The target was the head-to-tail stopper of Godonkavirus.

Target sequence: MMSTKYYGTRDHVNPSNDEHAAMCHVNIATTDDWQTAKDSVVAYINDEVQNAVDSSLLPHRSPGVIDSYRRQADARRVALHDAVRWQRQTPNRVTNGSFVWIWTARAGDIEYTLRSIVEP

Starting nanobody (VHH) sequence, numbered sequentially along the chain: QVQLQESGGGLVQPGGSLRLSCAASGSISSISSSGWYRQTPGNQRELVATISFFGFINYADSLKGRFTISRENAENTVYLQMNSLKPEDTAIYYCKYTEFVDPFSNKDYWGQGTQVTVSS

Here is the predicted structure of the unmutated complex.
Amino acid sequence: MMSTKYYGTRDHVNPSNDEHAAMCHVNIATTDDWQTAKDSVVAYINDEVQNAVDSSLLPHRSPGVIDSYRRQADARRVALHDAVRWQRQTPNRVTNGSFVWIWTARAGDIEYTLRSIVEP
Amino acid sequence: QVQLQESGGGLVQPGGSLRLSCAASGSISSISSSGWYRQTPGNQRELVATISFFGFINYADSLKGRFTISRENAENTVYLQMNSLKPEDTAIYYCKYTEFVDPFSNKDYWGQGTQVTVSS
């Protein structure tokens, strides 16, 4: 009996250059439904966009800080645009229980991923 | 049509507390962020607090932990608990909901505002 699970994650591409490696990996979703997994990753990327925007709007921010948050938001909008366009794939059989397909979207050093894994 | 209704404002003495509520009438299909702004006469609206779908929270630094934003998902209601109120907190408080439309656009909904007056 075969089943497919979907794992959505957020990772820092170069964690050795980040002092907080544990904060570089986020499990966004685990589910057996494609659309639920995709919607969860899309919603998470959008949350990070909105958080960067809101951080830039807080009172008494310096221009350098404002620009930094705006760049973070813009980079994540590009990843969000990519993730919204992900399309479901019909998985091929995999004998070792490995992932069958990977969808990725990038925002600078951040990578958002959806993985399918077919399990016996 | 979606309408936001604020409640809970009023006159309070310094050191007192108020709890603002903001409820949506109608259907908002994809709320990505909710928040509170405030405005004094002759000034632009100032961001006070936001809460995103996944629970990212921002506060203006000037609040120093006196305000707490929270959300009741079952009722599409966002709250602002305001403690240790000071005269400088006197303002019209507006709630805002943000609906995700696409990666480069959102739709904002604003309440009509509720007056908070802190005076002895």
């Amino acid at each position: 009996m075969m089943s497919t699970k979907y794992y959505g994650t957020r990772d820092h591409v170069n964690p050795s250059n980040d002092e907080h490696a544990a904060m570089c990996h986020v499990n966004i979703a685990t589910t057996d439904d494609w659309q639920t997994a995709k919607d969860s990753v899309v919603a998470y990327i959008n949350d990070e966009v909105q958080n960067a925007v809101d951080s830039s709007l807080l009172p008494h921010r310096s221009p350098g800080v404002i620009d930094s948050y705006r760049r973070q938001a813009d980079a994540r909008r590009v990843a969000l645009h990519d993730a919204v366009r992900w399309q479901r794939q019909t998985p091929n059989r995999v004998t070792n229980g490995s992932f069958v397909w990977i969808w990725t979207a990038r925002a600078g050093d951040i990578e958002y991923t959806l993985r399918s894994i077919v399990e016996p | 049509q979606v309408q936001l209704q604020e409640s809970g404002g009023g006159l309070v003495q310094p050191g007192g507390s108020l709890r603002l509520s903001c409820a949506a009438s109608g259907s908002i299909s994809s709320i990505s962020s909710s928040g509170w702004y405030r405005q004094t006469p002759g000034n632009q609206r100032e961001l006070v607090a936001t809460i995103s779908f996944f629970g990212f929270i921002n506060y203006a630094d000037s609040l120093k932990g006196r305000f707490t934003i929270s959300r009741e998902n079952a009722e599409n209601t966002v709250y602002l608990q305001m403690n240790s109120l000071k005269p400088e907190d006197t303002a019209i408080y507006y709630c805002k909901y943000t609906e995700f439309v696409d990666p480069f656009s959102n739709k904002d909904y604003w309440g009509q505002g509720t007056q908070v007056t802190v005076s002895s």

Every structure and outcome here came from computational prediction, and none was measured in an experiment.

The first trial made the substitution I31P in the binder's CDR1, where the isoleucine had no consistent contact with the target. Predicted binding was essentially unchanged, and the starting sequence remained the working design. The proline rested against target A43 and binder F100 reached target V42, but binder T50 lost its hydrogen bond to target D54 and binder F104 left target R77. The gains and losses may have cancelled.

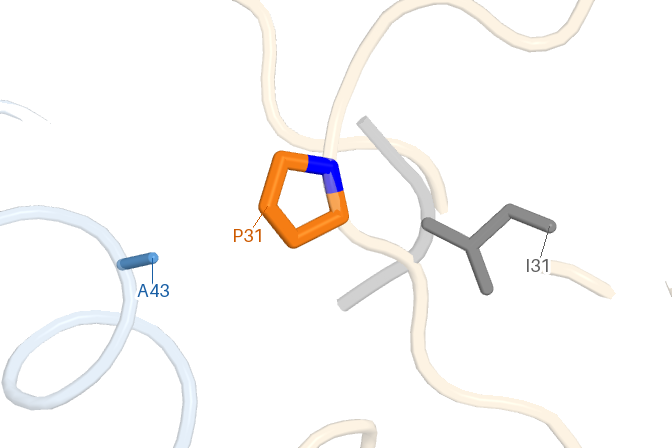
I31P is shown near target A43, with the old side chain gray, the new one orange and target residues blue. Only one of the repeated predictions is pictured each time, with dashes for its possible hydrogen bonds; the text follows the consensus of the predictions, so the two can differ.

Trial 2 combined S52K/P103H. In CDR2, S52 had hydrogen-bonded to target D47, while P103 in CDR3 had lain against target L80, H81 and V84. Predicted binding fell sharply, and the pair was dropped. The binder could not be placed reliably on the target. Although lysine can pair with aspartate, either larger side chain may have crowded its site.

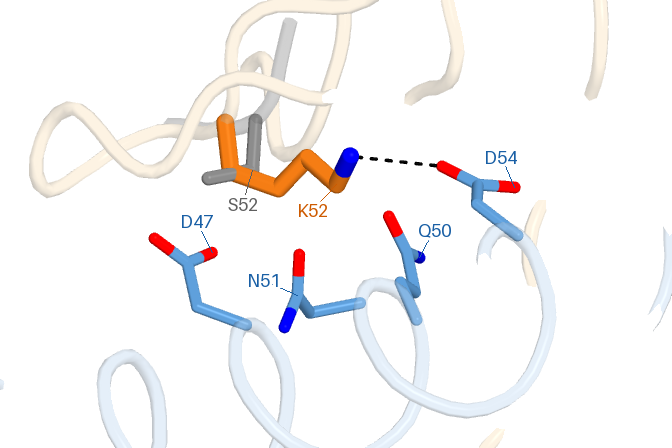
S52K is shown with target D47, Q50, N51 and D54.

In trial 3, T50I/Y59G replaced a CDR2 threonine that hydrogen-bonded to target D54 and a tyrosine that only grazed target L58. The result was a large reduction in predicted binding, so the working design stood. No dependable arrangement of the complex emerged. Isoleucine lacks the hydroxyl that served the aspartate, a plausible cause, though glycine could also have loosened the backbone.

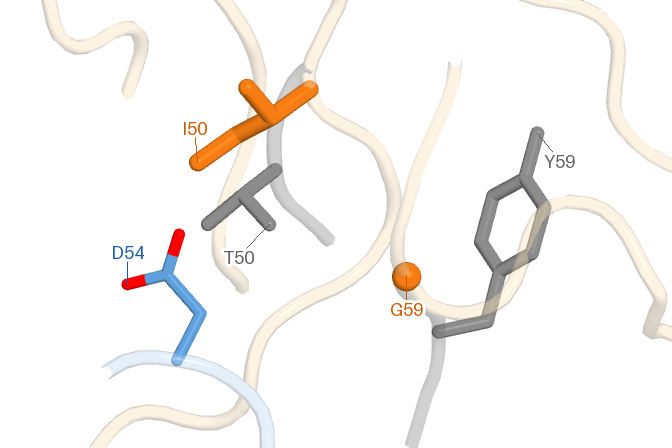
T50I/Y59G is shown with target D54.

Trial 4, P103Q/N106L, altered the CDR3 proline beside target L80, H81 and V84, and an asparagine in faint contact with target Q50. Predicted binding was greatly reduced, and neither substitution was kept. The binder's placement was too uncertain to read contacts from. A longer, polar glutamine may have suited the partly hydrophobic patch poorly, but its effect was not isolated.

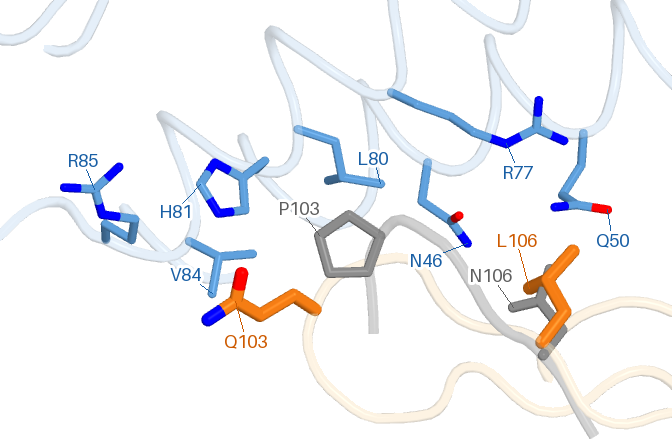
P103Q/N106L is overlaid on the earlier pose, with target N46, Q50, R77, L80, H81, V84 and R85.

Trial 5 made F53L, at a CDR2 residue that hydrogen-bonded to target D47 through its backbone. Predicted binding improved, and the variant became the working design. Leucine preserved the same bond, which requires no particular side chain. The aromatic ring appeared dispensable, but the contacts did not explain the gain.

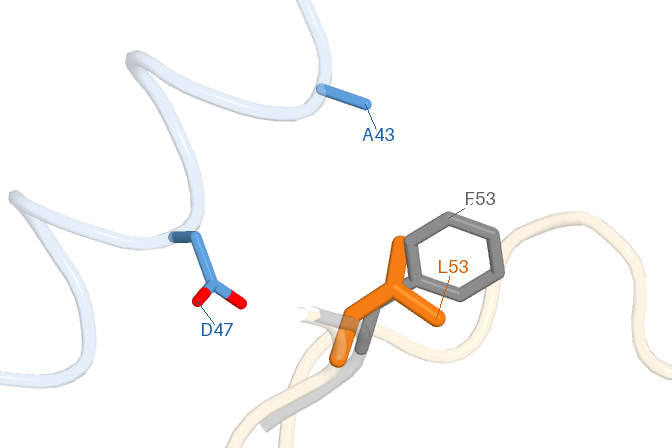
F53L is shown with target A43 and D47.

T98R, in trial 6, lengthened a CDR3 residue that had only brushed target Q50. It reduced predicted binding and was set aside. The arginine lay against Q50 and hydrogen-bonded to it, while binder S33 lost both its contact with that glutamine and its hydrogen bond to target D54. The new interaction seemed to cost more in CDR1 than it supplied.

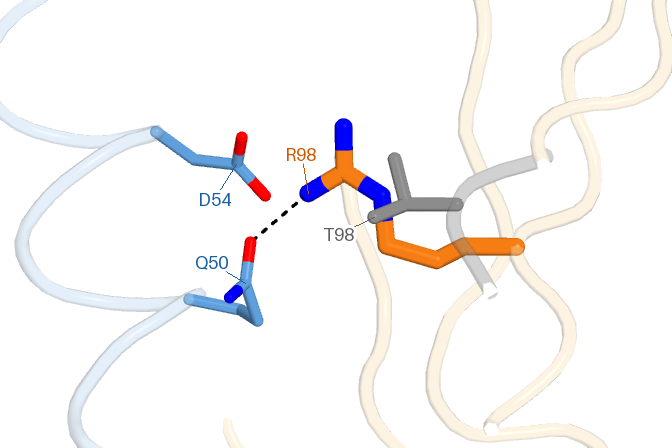
T98R is shown with target Q50 and D54.

Trial 7 changed all three loops with S33N/S52L/F104I. Binder S33 had touched target Q50 and hydrogen-bonded to target D54, S52 had bonded to target D47, and F104 had leaned on target R77 and H81. Predicted binding dropped steeply, and the variant was discarded. With no trustworthy complex to inspect, the cause stayed uncertain, although losing small hydroxyl donors beside the aspartates was a likely contributor.

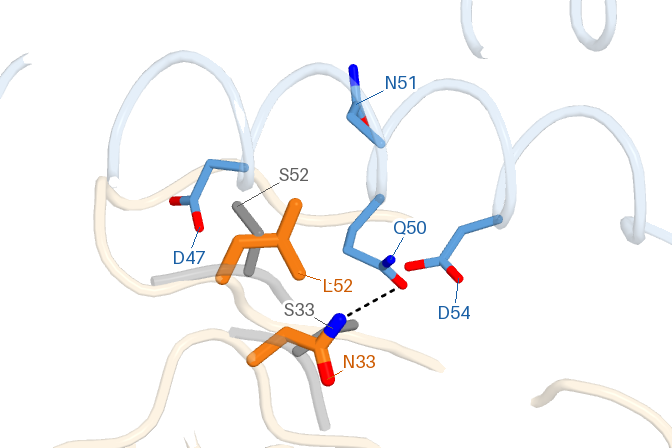
S33N and S52L are shown with target D47, Q50, N51 and D54.

Trial 8, T50D/S52R/F56S, lay wholly in CDR2. T50 and S52 had hydrogen-bonded to target D54 and D47, respectively, and F56 had covered target D47, E48 and N51. A large loss of predicted binding left the working design as it was. The prediction settled on no reliable placement. Aspartate could have repelled target D54, arginine could have overfilled its site, and serine offered little of the ring's packing surface.

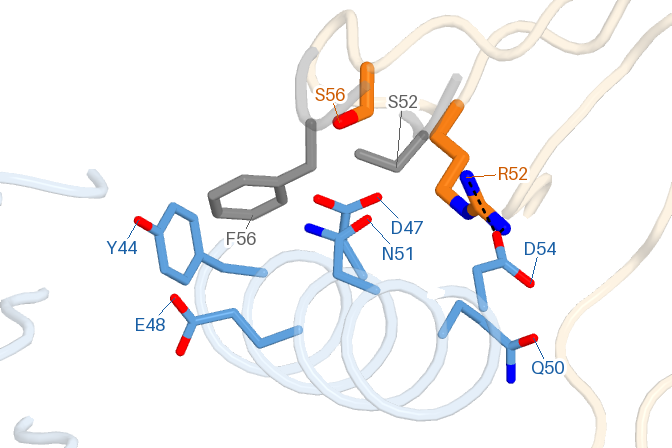
S52R and F56S are shown with target Y44, D47, E48, Q50, N51 and D54.

In trial 9, F54L/G55P/F56W rewrote the CDR2 tip. F54 had sat against target A43, Y44 and D47, G55 had skimmed target D47, and F56 had contacted target D47, E48 and N51. Predicted binding was reduced, and the set was not adopted. Leucine kept the backbone hydrogen bond to target D47 but lost A43, proline made no lasting contact, and tryptophan lost target E48. Binder F104 gained target V78, apparently too little to offset a poorer fit at the tip.

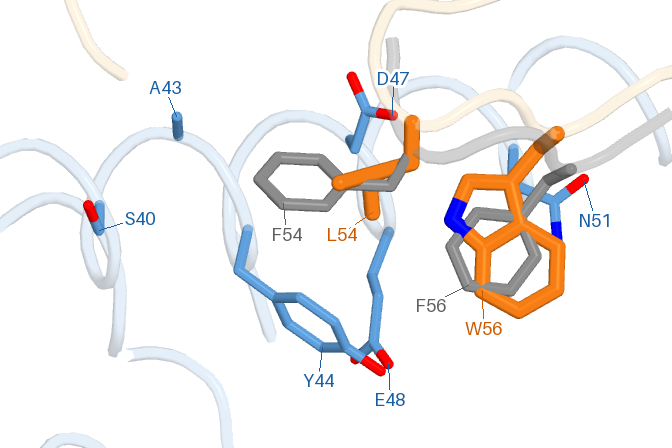
F54L and F56W are shown with target S40, A43, Y44, D47, E48 and N51.

Trial 10 made S32R/F56L. In CDR1, S32 had lightly touched target N46, D47 and Q50, while the F56 ring had spanned target D47, E48 and N51. Predicted binding was much reduced, and both were rejected. Arginine merely grazed target A43 and D47, and leucine retained only target N51. Binder S33 and T50 also lost their hydrogen bonds to target D54, suggesting that the disturbance spread beyond the substituted sites.

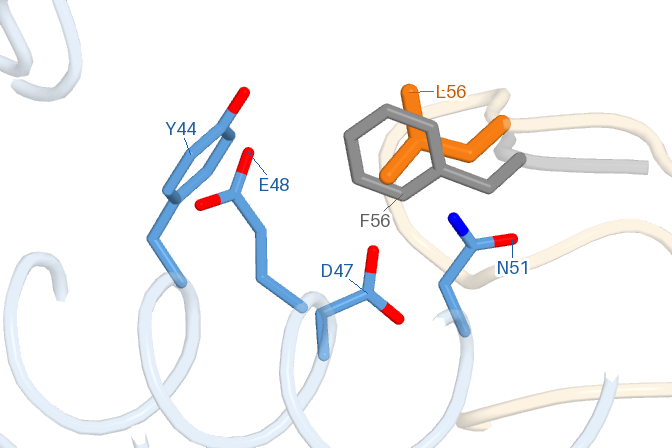
F56L is shown with target Y44, D47, E48 and N51.

S32L/Y59L, in trial 11, replaced residues with marginal contacts, the serine near target N46, D47 and Q50 and the tyrosine near target L58. Predicted binding stayed about level, and the working design was retained. L32 packed against the serine's former neighbors, L59 remained peripheral, and binder N58 engaged target N51, D54 and S55 more fully. These gains were perhaps offset as binder S33 withdrew from target Q50 and binder F56 from target D47 and E48.

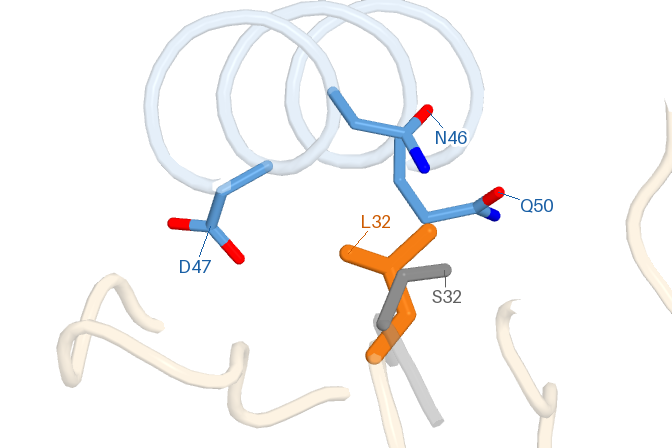
S32L is shown with target N46, D47 and Q50.

Trial 12 introduced S52T/T98R/F100M. S52 had hydrogen-bonded to target D47, T98 had scarcely reached target Q50, and F100 in CDR3 had rested on target N46 and L80. The combination improved predicted binding and joined F53L in the working design. Threonine kept the hydrogen bond while packing against target D47, Q50 and N51, arginine bonded to target Q50, and methionine held only target N46. Elsewhere, binder F56 reached target M23, and binder P103 and F104 traded target H81 and R77 for V42 and V84, respectively. Threonine's added methyl may have filled spare room, but no substitution could be credited individually. Since T98R alone had been unfavorable, its effect was either outweighed or altered by its companions.

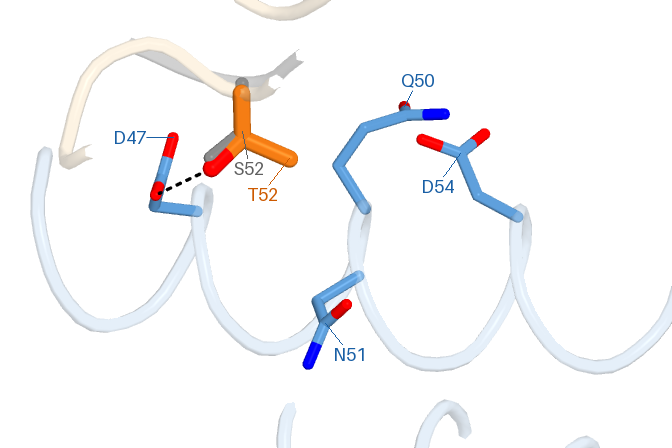
S52T is shown with target D47, Q50, N51 and D54.

Trial 13 applied T50K/L53Y/F54Y. T50 had bonded to target D54, the backbones of L53 and F54 had bonded to target D47, and the F54 ring had lain by target A43 and Y44. Predicted binding declined severely, and nothing was carried forward. The binder shifted, with K50 forming a salt bridge to target D47, Y53 lacking a steady partner and Y54 hydrogen-bonding to target S40. Binder S33 lost target Q50 and D54, and framework L47 lost target L57. The new polar pairs were probably poor compensation for the original alignment.

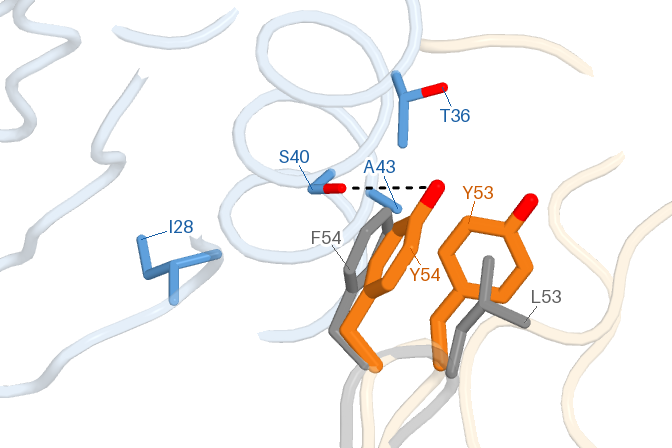
L53Y and F54Y are shown with target I28, T36, S40 and A43, the old binder overlaid on the new pose.

In trial 14, S32L/F56V exchanged the serine bordering target N46, D47 and Q50 and the ring that now touched target M23, Y44, D47, E48 and N51. Predicted binding was strongly reduced, so the pair was abandoned. No convincing complex was obtained. Because S32L had been tolerated in trial 11, the likelier cause was valine, too short to cover the same surface as phenylalanine.

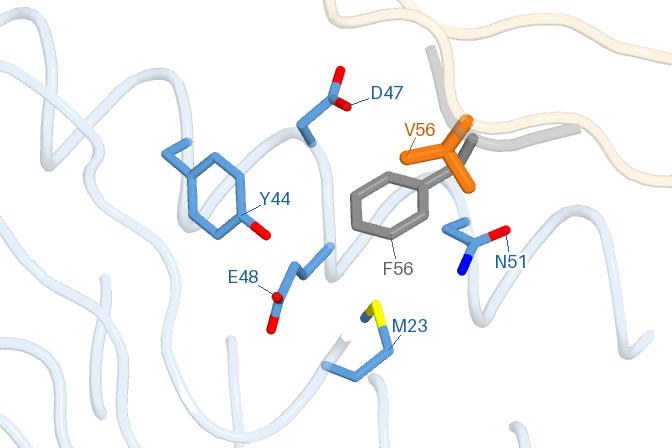
F56V is overlaid on the earlier pose, with target M23, Y44, D47, E48 and N51.

Trial 15 made T52S/N58Q in CDR2. T52 had bonded to target D47 and touched Q50 and N51, while N58 had hydrogen-bonded to target N51 and S55 and touched L58. There was little change in predicted binding, and the working design kept T52 and N58. Serine preserved the hydrogen bond without the packing, and glutamine bonded to target S55 and the backbone of N51. Binder S33 and L47 lost contacts as binder R98 and P103 gained them. Both substituted sites seemed to accept a close relative with the same polar group.

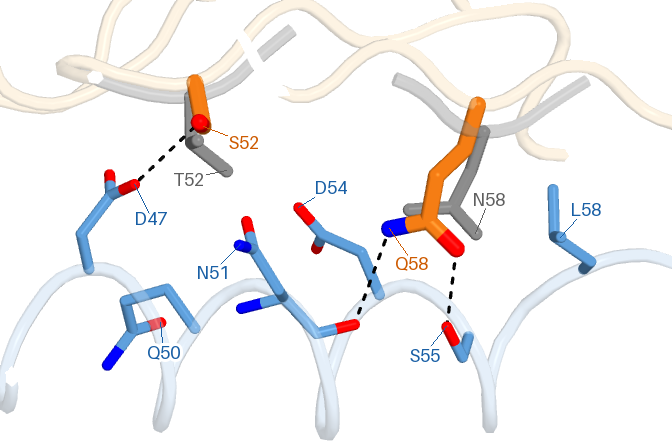
T52S/N58Q is shown with target D47, Q50, N51, D54, S55 and L58.

Trial 16 made T50K alone, replacing the threonine that nestled against target D54 and hydrogen-bonded to it. Predicted binding fell far below that of the working design, which was retained. The binder moved, lysine only brushed target N51, and binder S33 lost target Q50 and D54. A complementary charge was evidently insufficient at a site that seemed to need a short hydrogen-bond donor.

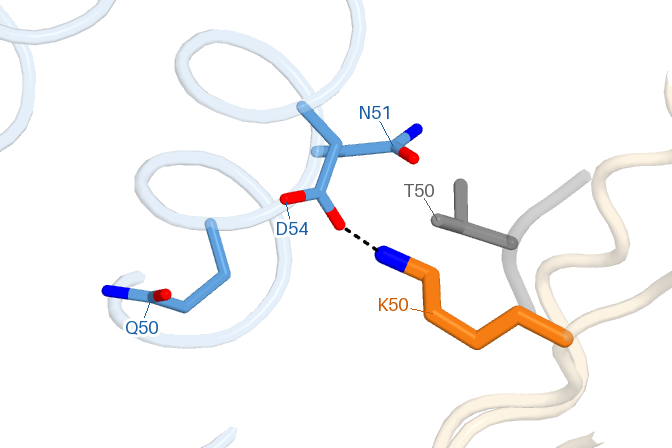
T50K is shown with target Q50, N51 and D54.

Trial 17 combined I31P/P103A. I31 had no regular partner, and P103 now lay against target V42 and V84. Predicted binding was improved, and both substitutions entered the working design. P31 made no steady contact, whereas A103 settled on target L80 and H81. Binder F104 returned from target V84 to R77, and binder R98 added packing on target Q50 and a salt bridge to target D54, although binder T52 lost target Q50 and binder F56 lost target M23. As I31P alone had been neutral in the starting design, alanine may have let CDR3 seat better, though a contribution from P31 could not be excluded.

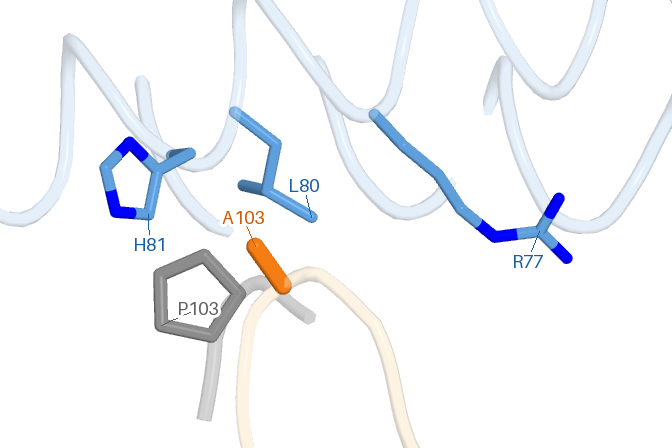
P103A is shown with target R77, L80 and H81, the old binder overlaid on the new pose.

Trial 18 made T52N/M100T/A103F. T52 had bonded to target D47 and touched N51, M100 had contacted target N46 and L80, and A103 had met target L80 and H81. A large reduction in predicted binding followed, and the variant was not kept. Its position on the target could not be established. Phenylalanine may have been too bulky, threonine too short, or asparagine poorly shaped for the bond to target D47.

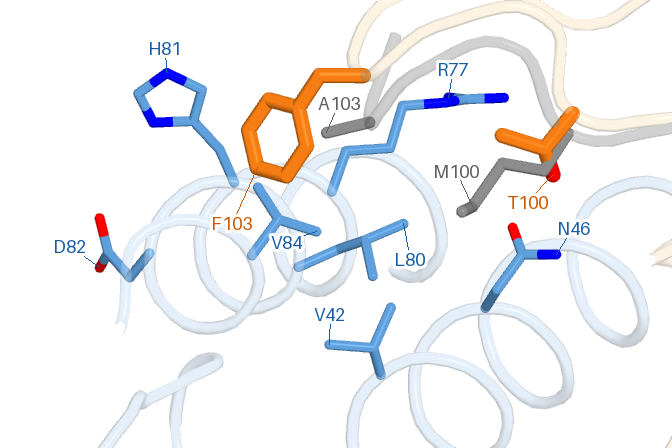
M100T and A103F are overlaid on the earlier pose, with target V42, N46, R77, L80, H81, D82 and V84.

The best design overall was that of trial 17, carrying I31P/F53L/S52T/T98R/F100M/P103A. Its predicted binding was greatly improved over the start, and its interface was modelled with confidence.

Final sequence: QVQLQESGGGLVQPGGSLRLSCAASGSISSPSSSGWYRQTPGNQRELVATITLFGFINYADSLKGRFTISRENAENTVYLQMNSLKPEDTAIYYCKYREMVDAFSNKDYWGQGTQVTVSS

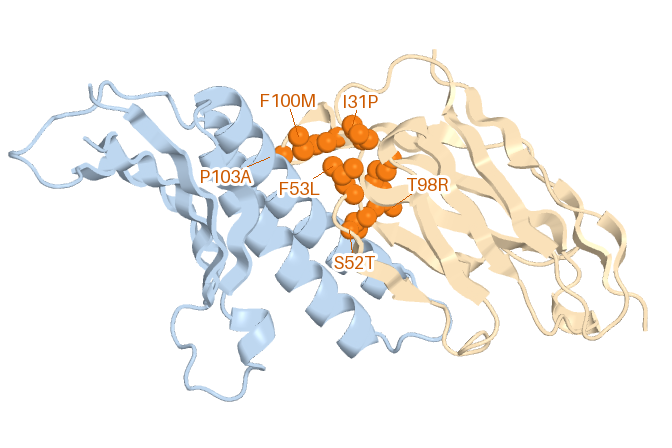
The final complex is shown with the target pale blue, the binder pale orange and the side chains that differ from the start as orange spheres.

The predictions favored a binder that met the target's helical aspartates with short hydrogen-bond donors. Target D47 took a hydroxyl from threonine or serine at binder position 52, along with backbone bonds from positions 53 and 54, with leucine preferred to phenylalanine at 53. Target D54 took the hydroxyls of binder S33 and T50 and, in a suitable setting, a salt bridge from binder R98. Around this polar center, phenylalanines at binder positions 54 and 56 covered the target helix from A43 to N51, an amide at binder position 58 bonded to target N51 and S55, and framework L47 and A60 met target L57, L58 and P59. In CDR3, the favored combination was a hydrophobic residue at 100, a small one at 103 and phenylalanine at 104, facing target R77, L80 and H81.

The predictions disfavored lysine at binder position 50 most directly. They also went against variants that removed the hydroxyl at 50 or 52, replaced F54 or F56, or enlarged residue 103, although that evidence came from combined substitutions. New contacts, even between opposite charges, did not improve predicted binding when they came at the cost of the existing hydrogen bonds to target D47 or D54.